Client: A phenylalanine sits in a loop of my target, an HTH cro/C1-type domain-containing protein, with nanobody side chains gathered around it. What does this site want from a binder?

The target is: MRRYDYSKLRGKIKEKLGTEGIFANKIGRTQNFVSKVFNNGTYFGQEDIARSAEILGIPVNEIGIYFFTSEVHKKETLK

The starting nanobody is: QVQLVESGGGLVQAGGSLRLSCAASGATSSLVLITWFRQAPGKEREFVAAVLFSDGLTTYLPSVKGRFTISRDNAKNTVYLQMSSLKPEDTAVYYCGGLVASPGNDTRLKPYWGQGTQVTVSS

Computed backbone of the complex, before any changes:
Amino acid sequence: MRRYDYSKLRGKIKEKLGTEGIFANKIGRTQNFVSKVFNNGTYFGQEDIARSAEILGIPVNEIGIYFFTSEVHKKETLK
Amino acid sequence: QVQLVESGGGLVQAGGSLRLSCAASGATSSLVLITWFRQAPGKEREFVAAVLFSDGLTTYLPSVKGRFTISRDNAKNTVYLQMSSLKPEDTAVYYCGGLVASPGNDTRLKPYWGQGTQVTVSS
Repeated sequence: MRRYDYSKLRGKIKEKLGTEGIFANKIGRTQNFVSKVFNNGTYFGQEDIARSAEILGIPVNEIGIYFFTSEVHKKETLK
Repeated sequence: QVQLVESGGGLVQAGGSLRLSCAASGATSSLVLITWFRQAPGKEREFVAAVLFSDGLTTYLPSVKGRFTISRDNAKNTVYLQMSSLKPEDTAVYYCGGLVASPGNDTRLKPYWGQGTQVTVSS
């Protein structure tokens, strides 16, 4: 059951940091917490988003793309 | 440097409506994002809705989409959460949170929280 599509964020993590475990450590969270967020079992808080943007170099005008992209897709995306 | 004050909470019957306000004051020119979260007793804080200030992009928790509307008053540094068709499971303390860009570095964001406002939906 999915709420947000984190594909772009996960790609940025791989590019900048290599693994989601390193990402979790750098934002001060457990790997289990980050896994839960990416499976829509919980949500990032304000502090998580702030630390993530700084660590990954995400500018403010791209916050929506990385953290708030809905899993509701266009018809062709859902094939 | 930024203060966020929620208002508009209260007791309402199931099926009713409430409008929450999040008023931002202080050094608000670098405010990037306002988010509503909620926390029911014994549960983790849960994302509800967000509005991005650069382009007005909004996003919602699926269970509230179609019932809740987040909006921004451009002139007042105030964000609203219009809640309709309220259910007992919407009972929670609602918090607004804000992200503020650091001067000269738009990838360094500082989070701020309001004190919360109680919403109680009775059956």

Consultant: That residue is target F68, numbering each chain sequentially rather than by an antibody scheme. The nanobody's CDR1 and CDR2 meet it, while CDR3 runs across the target's helical Q46, A50 and E54 toward V60. All structures and binding effects here come from computation, not experiment.

Client: The first round makes T59M and T107N. In CDR2, T59 hydrogen-bonds to target Y4 and touches F68. In CDR3, T107 has a backbone hydrogen bond with target E54 and lies against G57, I58 and P59.

Consultant: Predicted binding is improved, making this the current lead. The pose shifts: M59 meets target Y4, Y43 and F68, and binder L52 and L57 also reach F68. N107 has no stable partner and some framework contacts go, so the gain plausibly comes from covering those aromatic rings.

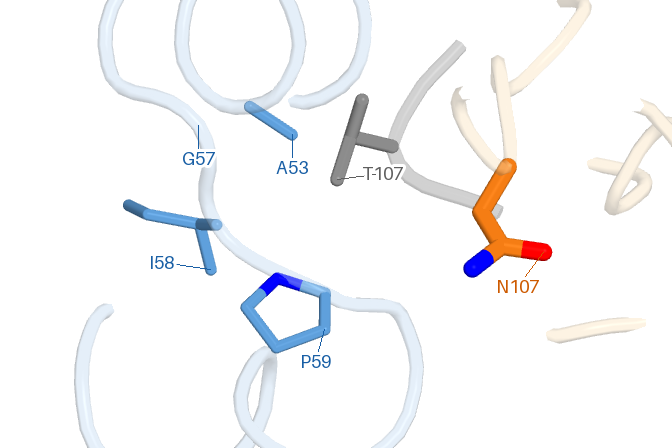
T107N near target A53, G57, I58 and P59, with the old side chain gray, the new one orange and target residues blue. Dashes in these pictures mark polar contacts in a single prediction; the discussion ignores those that don't recur across predictions.

Client: What about L57S with N107T? L57 in CDR2 rests on target F68, while N107 is unengaged.

Consultant: The pair is predicted to strengthen binding, and both are carried forward. S57 still touches target F68, and T107 regains target G57, I58 and the backbone bond with E54. Reattaching CDR3 is a likely reason, though neither substitution is isolated.

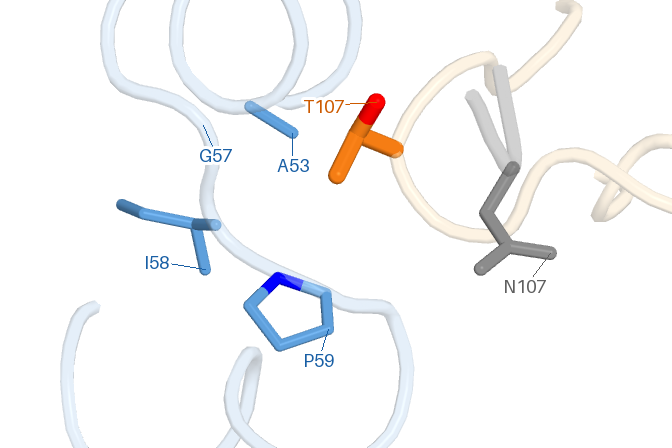
N107T beside target A53, G57, I58 and P59.

Client: Next come A101L, D106P and L109P, all in CDR3. A101 grazes target V60; D106 touches target P59 and V60, bonding to the latter's backbone; L109 contacts target A50, V60 and I63.

Consultant: This scores far below the current lead. L101 presses on target V60, P106 keeps only the backbone bond, and P109 trades target I63 for A53. These modest changes don't explain so large a drop.

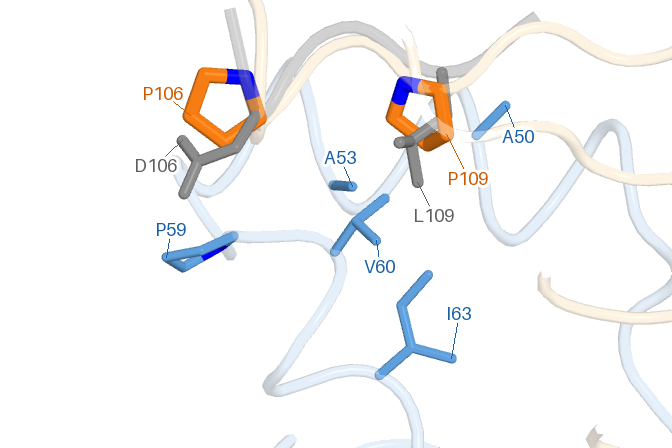
L109P and D106P with target A50, A53, P59, V60 and I63.

Client: And S30G, M59R and D106P? S30 in CDR1 has no lasting contact, M59 lies on target Y4, Y43 and F68, and D106 on target P59 and V60.

Consultant: Predicted binding is greatly reduced. P106 retains the backbone bond, but R59 reaches only target F68, which binder L52 and S57 both leave. Thinner coverage of the aromatic patch may be the cost.

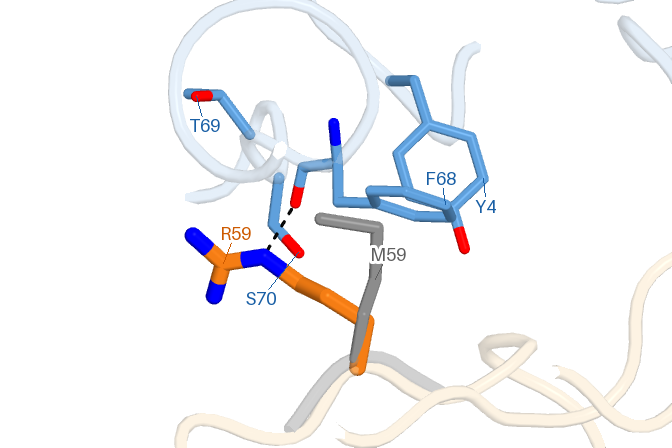
M59R with target Y4, F68, T69 and S70, the old binder laid onto the new pose.

Client: How do G98Y and L109I fare? G98 in CDR3 brushes target Q46, and L109 sits against target A50, V60 and I63.

Consultant: They are predicted to bind far worse, and no reliable pose emerges. A tyrosine may not fit where glycine sits, although isoleucine's branching could also matter.

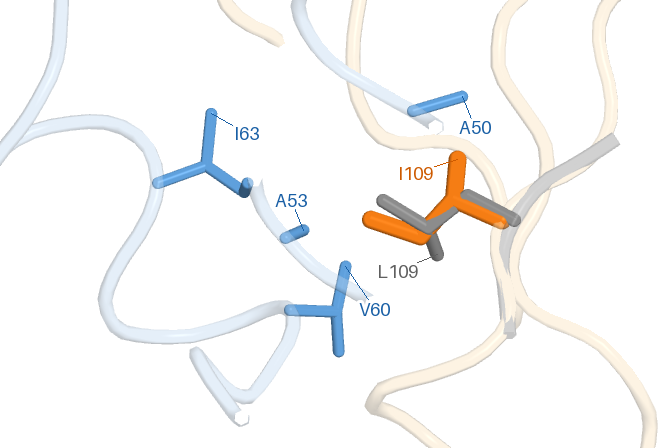
L109I with target A50, A53, V60 and I63.

Client: Suppose CDR2 takes T58A and M59T. T58 only skims target Y4, whereas M59 spans the aromatic patch.

Consultant: That is predicted to destabilize the complex severely, leaving its arrangement uncertain. Threonine is shorter and more polar than methionine, so it probably covers those rings less well.

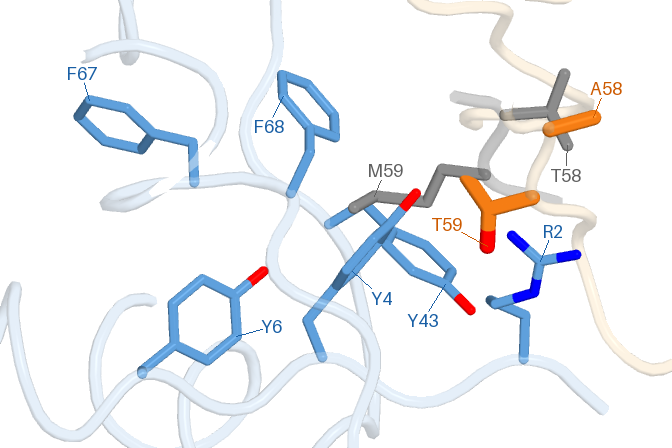
M59T and T58A with target R2, Y4, Y6, Y43, F67 and F68.

Client: What of T107I and L109W? T107 holds the backbone of target E54 and touches G57 and I58; L109 covers target A50, V60 and I63.

Consultant: The variant scores far below the current lead. W109 keeps leucine's partners and adds target A53, but I107 touches only target P59. Extra hydrophobic bulk apparently fails to make up for the lost backbone bond.

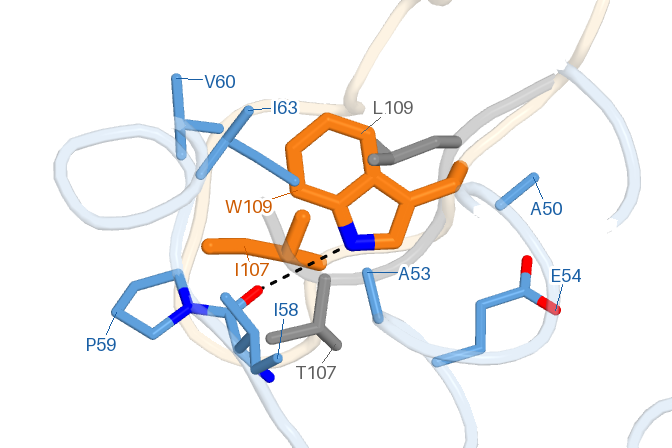
L109W and T107I with target A50, A53, E54, I58, P59, V60 and I63.

Client: Another round combines L52D, S57T and P111M. L52 and S57 in CDR2 touch target F68, and P111 in CDR3 touches target Q46 and E47.

Consultant: Predicted binding is sharply reduced, with no dependable structure to inspect. Putting a carboxylate against a phenyl ring is a plausible penalty, but the other substitutions may contribute.

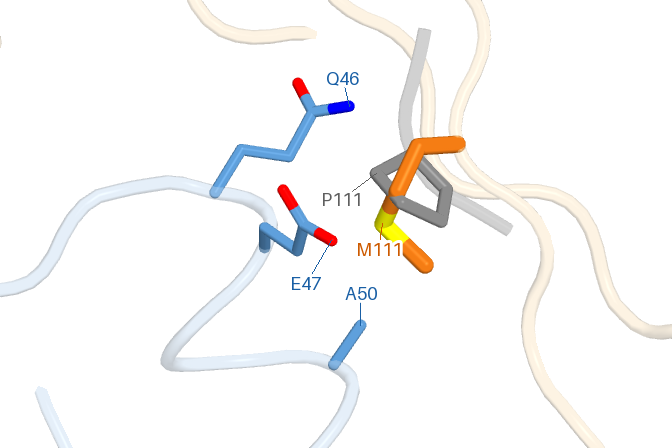
P111M with target Q46, E47 and A50.

Client: And M59T with D106P? M59 contacts target Y4, Y43 and F68, and D106 contacts target P59 and V60.

Consultant: This is predicted to bind much worse, and the pose is unresolved. Both rounds that restore T59 end this way, which suggests that this position needs a longer side chain.

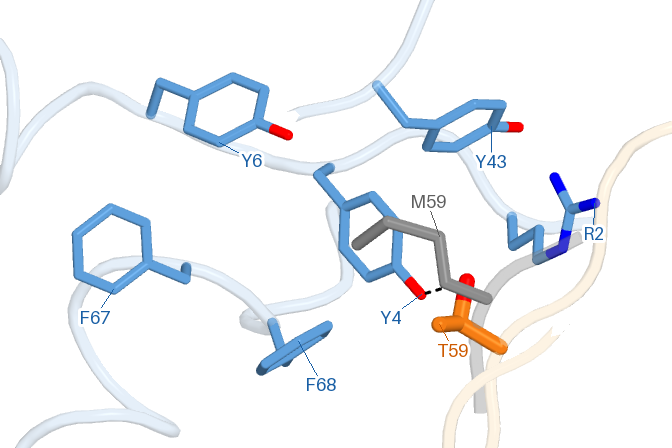
M59T with target R2, Y4, Y6, Y43, F67 and F68.

Client: What happens with L52I and T107F? L52 leans on target F68, and T107 lies along target E54, G57 and I58.

Consultant: They are predicted to weaken binding greatly. I52 adds target G64, and F107 keeps the backbone bond while adding target P59. However, binder T35 loses its hydrogen bond to target Q46, and binder S57 and P62 leave the aromatic patch. Those losses may outweigh the gains, which include a bond from binder G98 to target Q46.

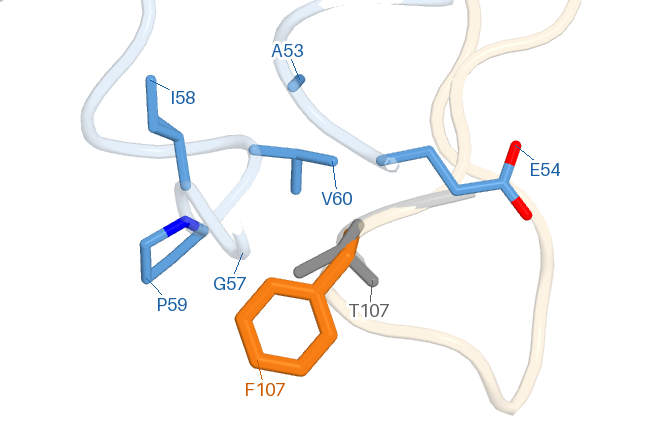
T107F with target A53, E54, G57, I58, P59 and V60.

Client: Then L99S and Y112S, in CDR3? L99 nestles against target Q46, I49 and A50, and the backbone of Y112 hydrogen-bonds to target Q46.

Consultant: Predicted binding is much reduced, and the nanobody cannot be placed with confidence. Since Y112 bonds through its backbone, I suspect the loss of leucine's hydrophobic contact with the helix.

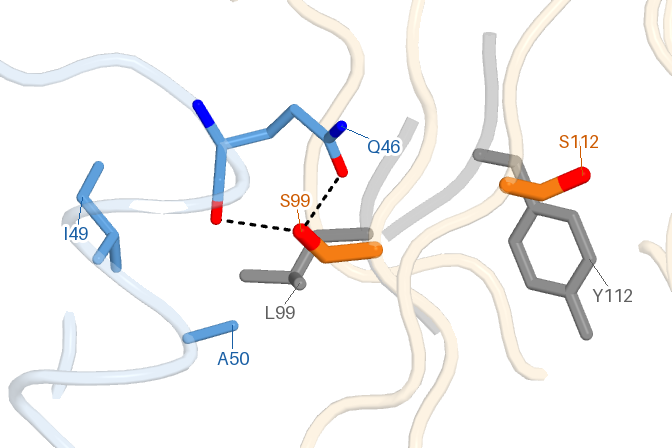
L99S and Y112S with target Q46, I49 and A50.

Client: Consider T35Y, L99W and A101T. T35 in CDR1 hydrogen-bonds to target Q46, L99 sits on that same helix, and A101 just reaches target V60.

Consultant: The combination scores far below the current lead, without a trustworthy pose. Two large aromatics probably crowd target Q46, and threonine's hydrogen bond is given up.

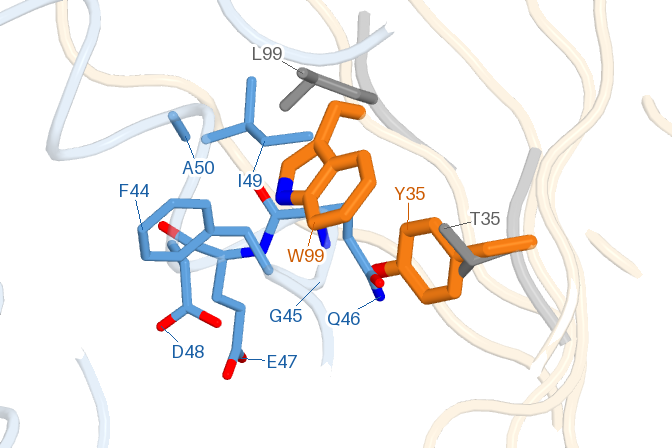
L99W and T35Y laid onto the earlier design's pose, with target F44, G45, Q46, E47, D48, I49 and A50.

Client: How about T58S and Y112G? T58 has a glancing contact with target Y4, and Y112 has its backbone bond to target Q46.

Consultant: Predicted binding is essentially unchanged, so the current lead stays. S58 remains peripheral, and G112 makes the same backbone bond. The tyrosine ring seems dispensable, which supports L99S as the damaging partner of Y112S earlier.

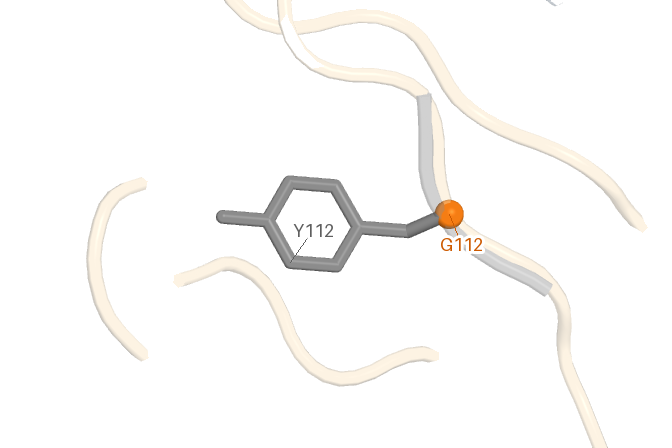
Y112G, with no target residue close enough to be drawn.

Client: What do L99I and D106N do? L99 touches target Q46, I49 and A50, and D106 touches target P59 and V60.

Consultant: They are predicted to destabilize the complex substantially. I99 loses target A50, and N106 keeps its backbone bond to target V60 but no longer packs against it. Exact shape may matter here, even between similar residues.

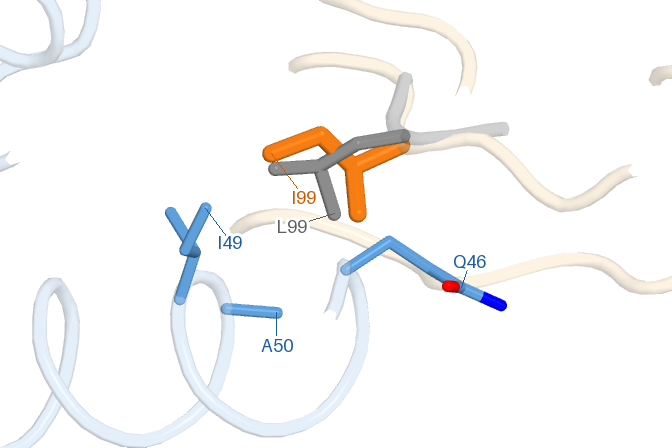
L99I with target Q46, I49 and A50.

Client: And L33M with P111Y? L33 in CDR1 meets target F68, while P111 meets target Q46 and E47.

Consultant: The pair is predicted to bind far worse. Y111 keeps proline's partners and M33 extends to target Q46 and I49, but binder T35 loses its bond to Q46. Larger neighbors may disturb that glutamine's fit.

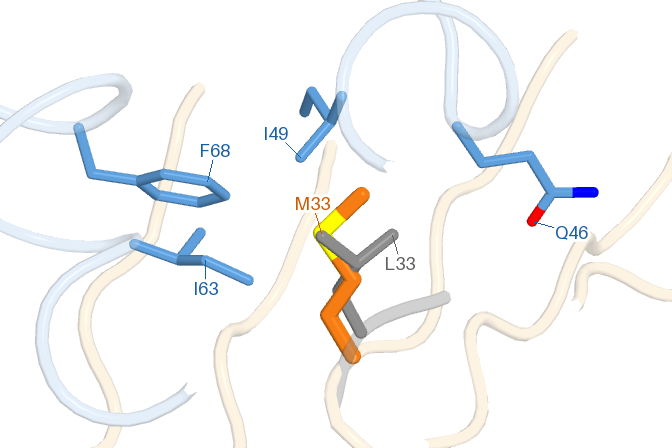
L33M with target Q46, I49, I63 and F68.

Client: What about L52M and P111I? L52 rests on target F68, and P111 on target Q46 and E47.

Consultant: Predicted binding is heavily reduced. With no credible pose, contacts offer no explanation. Every replacement of P111 accompanies a large loss, so its rigidity may help, though it never changes alone.

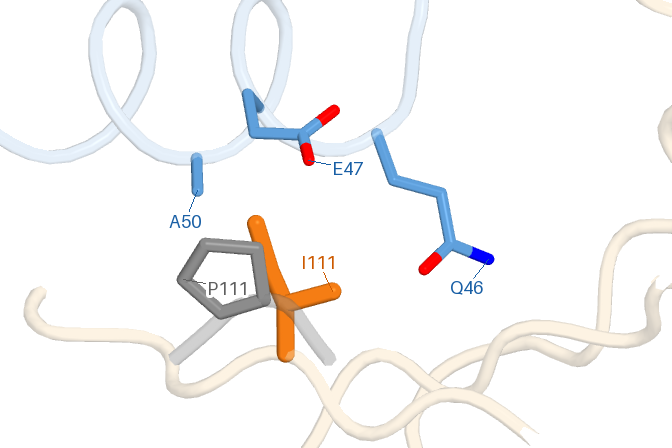
P111I with target Q46, E47 and A50.

Client: Take G97A, L99I and D106T in CDR3. G97 lightly touches target Q46, L99 covers target Q46, I49 and A50, and D106 adjoins target P59 and V60.

Consultant: This scores far below the current lead. I99 keeps its partners, T106 leaves target P59, and A97 presses on target Q46, which loses its bond to binder T35. The salt bridge from binder R108 to target E54 also goes. Crowding at the glutamine is again a possible cause.

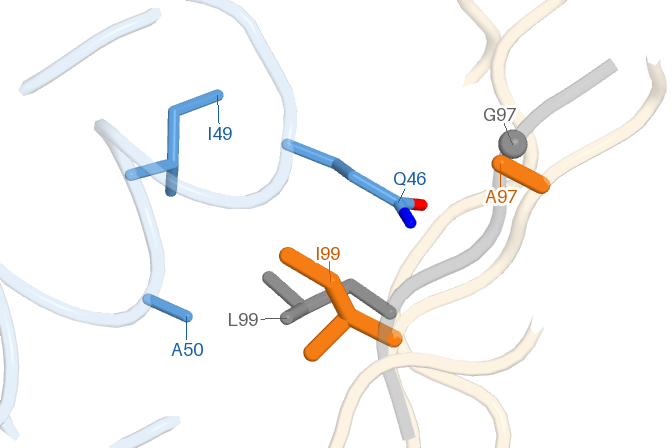
L99I and G97A with target Q46, I49 and A50.

Client: And L33P, G98E and D106Y? L33 contacts target F68, G98 grazes target Q46, and D106 lies on target P59 and V60.

Consultant: They are predicted to weaken binding drastically, and no clear pose results. Proline could distort the nanobody's strand, and glutamate may lack room at position 98.

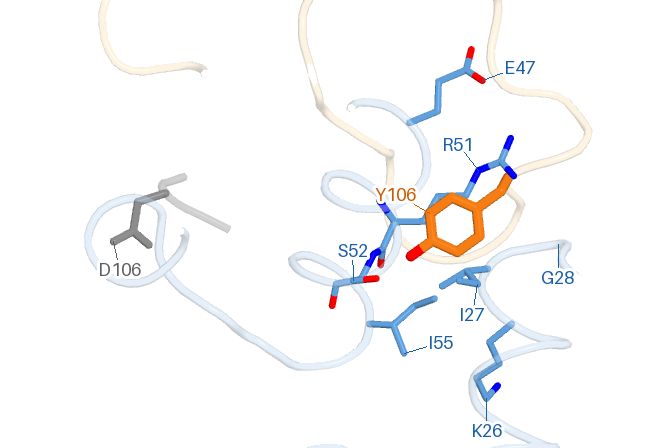
D106Y laid onto the earlier design's pose, with target K26, I27, G28, E47, R51, S52 and I55.

Client: What about M59R, D106P and L109P together? M59 touches target Y4, Y43 and F68; D106, target P59 and V60; and L109, target A50, V60 and I63.

Consultant: Predicted binding is improved, and this becomes the current lead. R59 keeps the aromatic contacts and hydrogen-bonds to the backbone of target F68 and T69. P106 retains target P59 and the V60 backbone bond, while P109 sits on target A50 and A53.

Arginine plausibly supplies both a long stem for packing and a polar tip, while the prolines may stiffen CDR3. Each substitution also appears in much poorer variants, so context matters: A101L or S30G may do harm there, or these three may need one another.

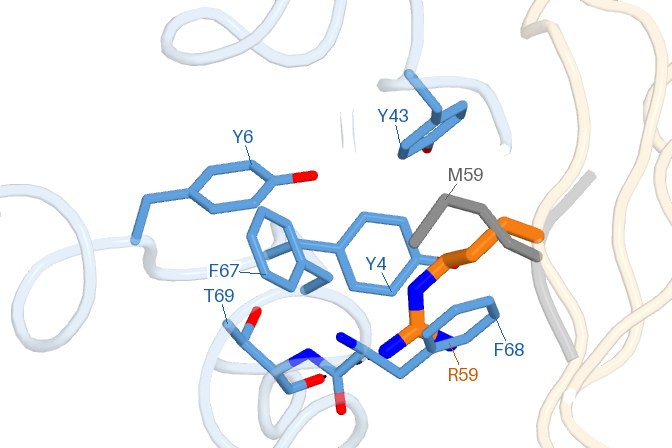
M59R with target Y4, Y6, Y43, F67, F68 and T69.

Client: Which design is best overall?

Consultant: That one, carrying L57S, T59R, D106P and L109P relative to the start. It is predicted to bind far better than the starting nanobody, with a confidently modelled interface.

Its sequence is: QVQLVESGGGLVQAGGSLRLSCAASGATSSLVLITWFRQAPGKEREFVAAVLFSDGSTRYLPSVKGRFTISRDNAKNTVYLQMSSLKPEDTAVYYCGGLVASPGNPTRPKPYWGQGTQVTVSS

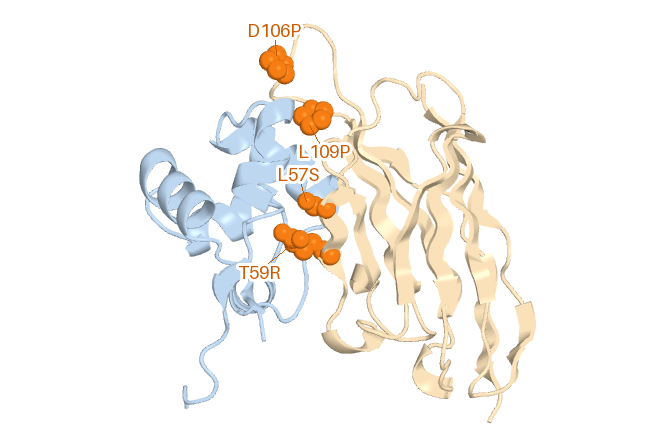
The final complex, with the target pale blue, the binder pale orange and side chains that differ from the start as orange spheres.

Client: So what does this target want?

Consultant: The predictions favor covering target Y4, Y43 and F68 with a long side chain at binder position 59: methionine or, alongside both new prolines, arginine. Binder L33, L52 and S57 complete the patch.

Around target Q46, they favor a close fit, with binder T35 for hydrogen bonding, L99 for hydrophobic packing, glycines at 97 and 98, and P111. Position 112 appears to need only its backbone.

Along CDR3, they favor backbone bonds from binder P106 and T107 to target V60 and E54, the binder's R108 salt bridge, and compact P109 on the helix.

Because substitutions come in groups, the cautions are inferences: avoid shortening binder position 59, putting charge at 52, making 99 small and polar, or adding bulk around target Q46.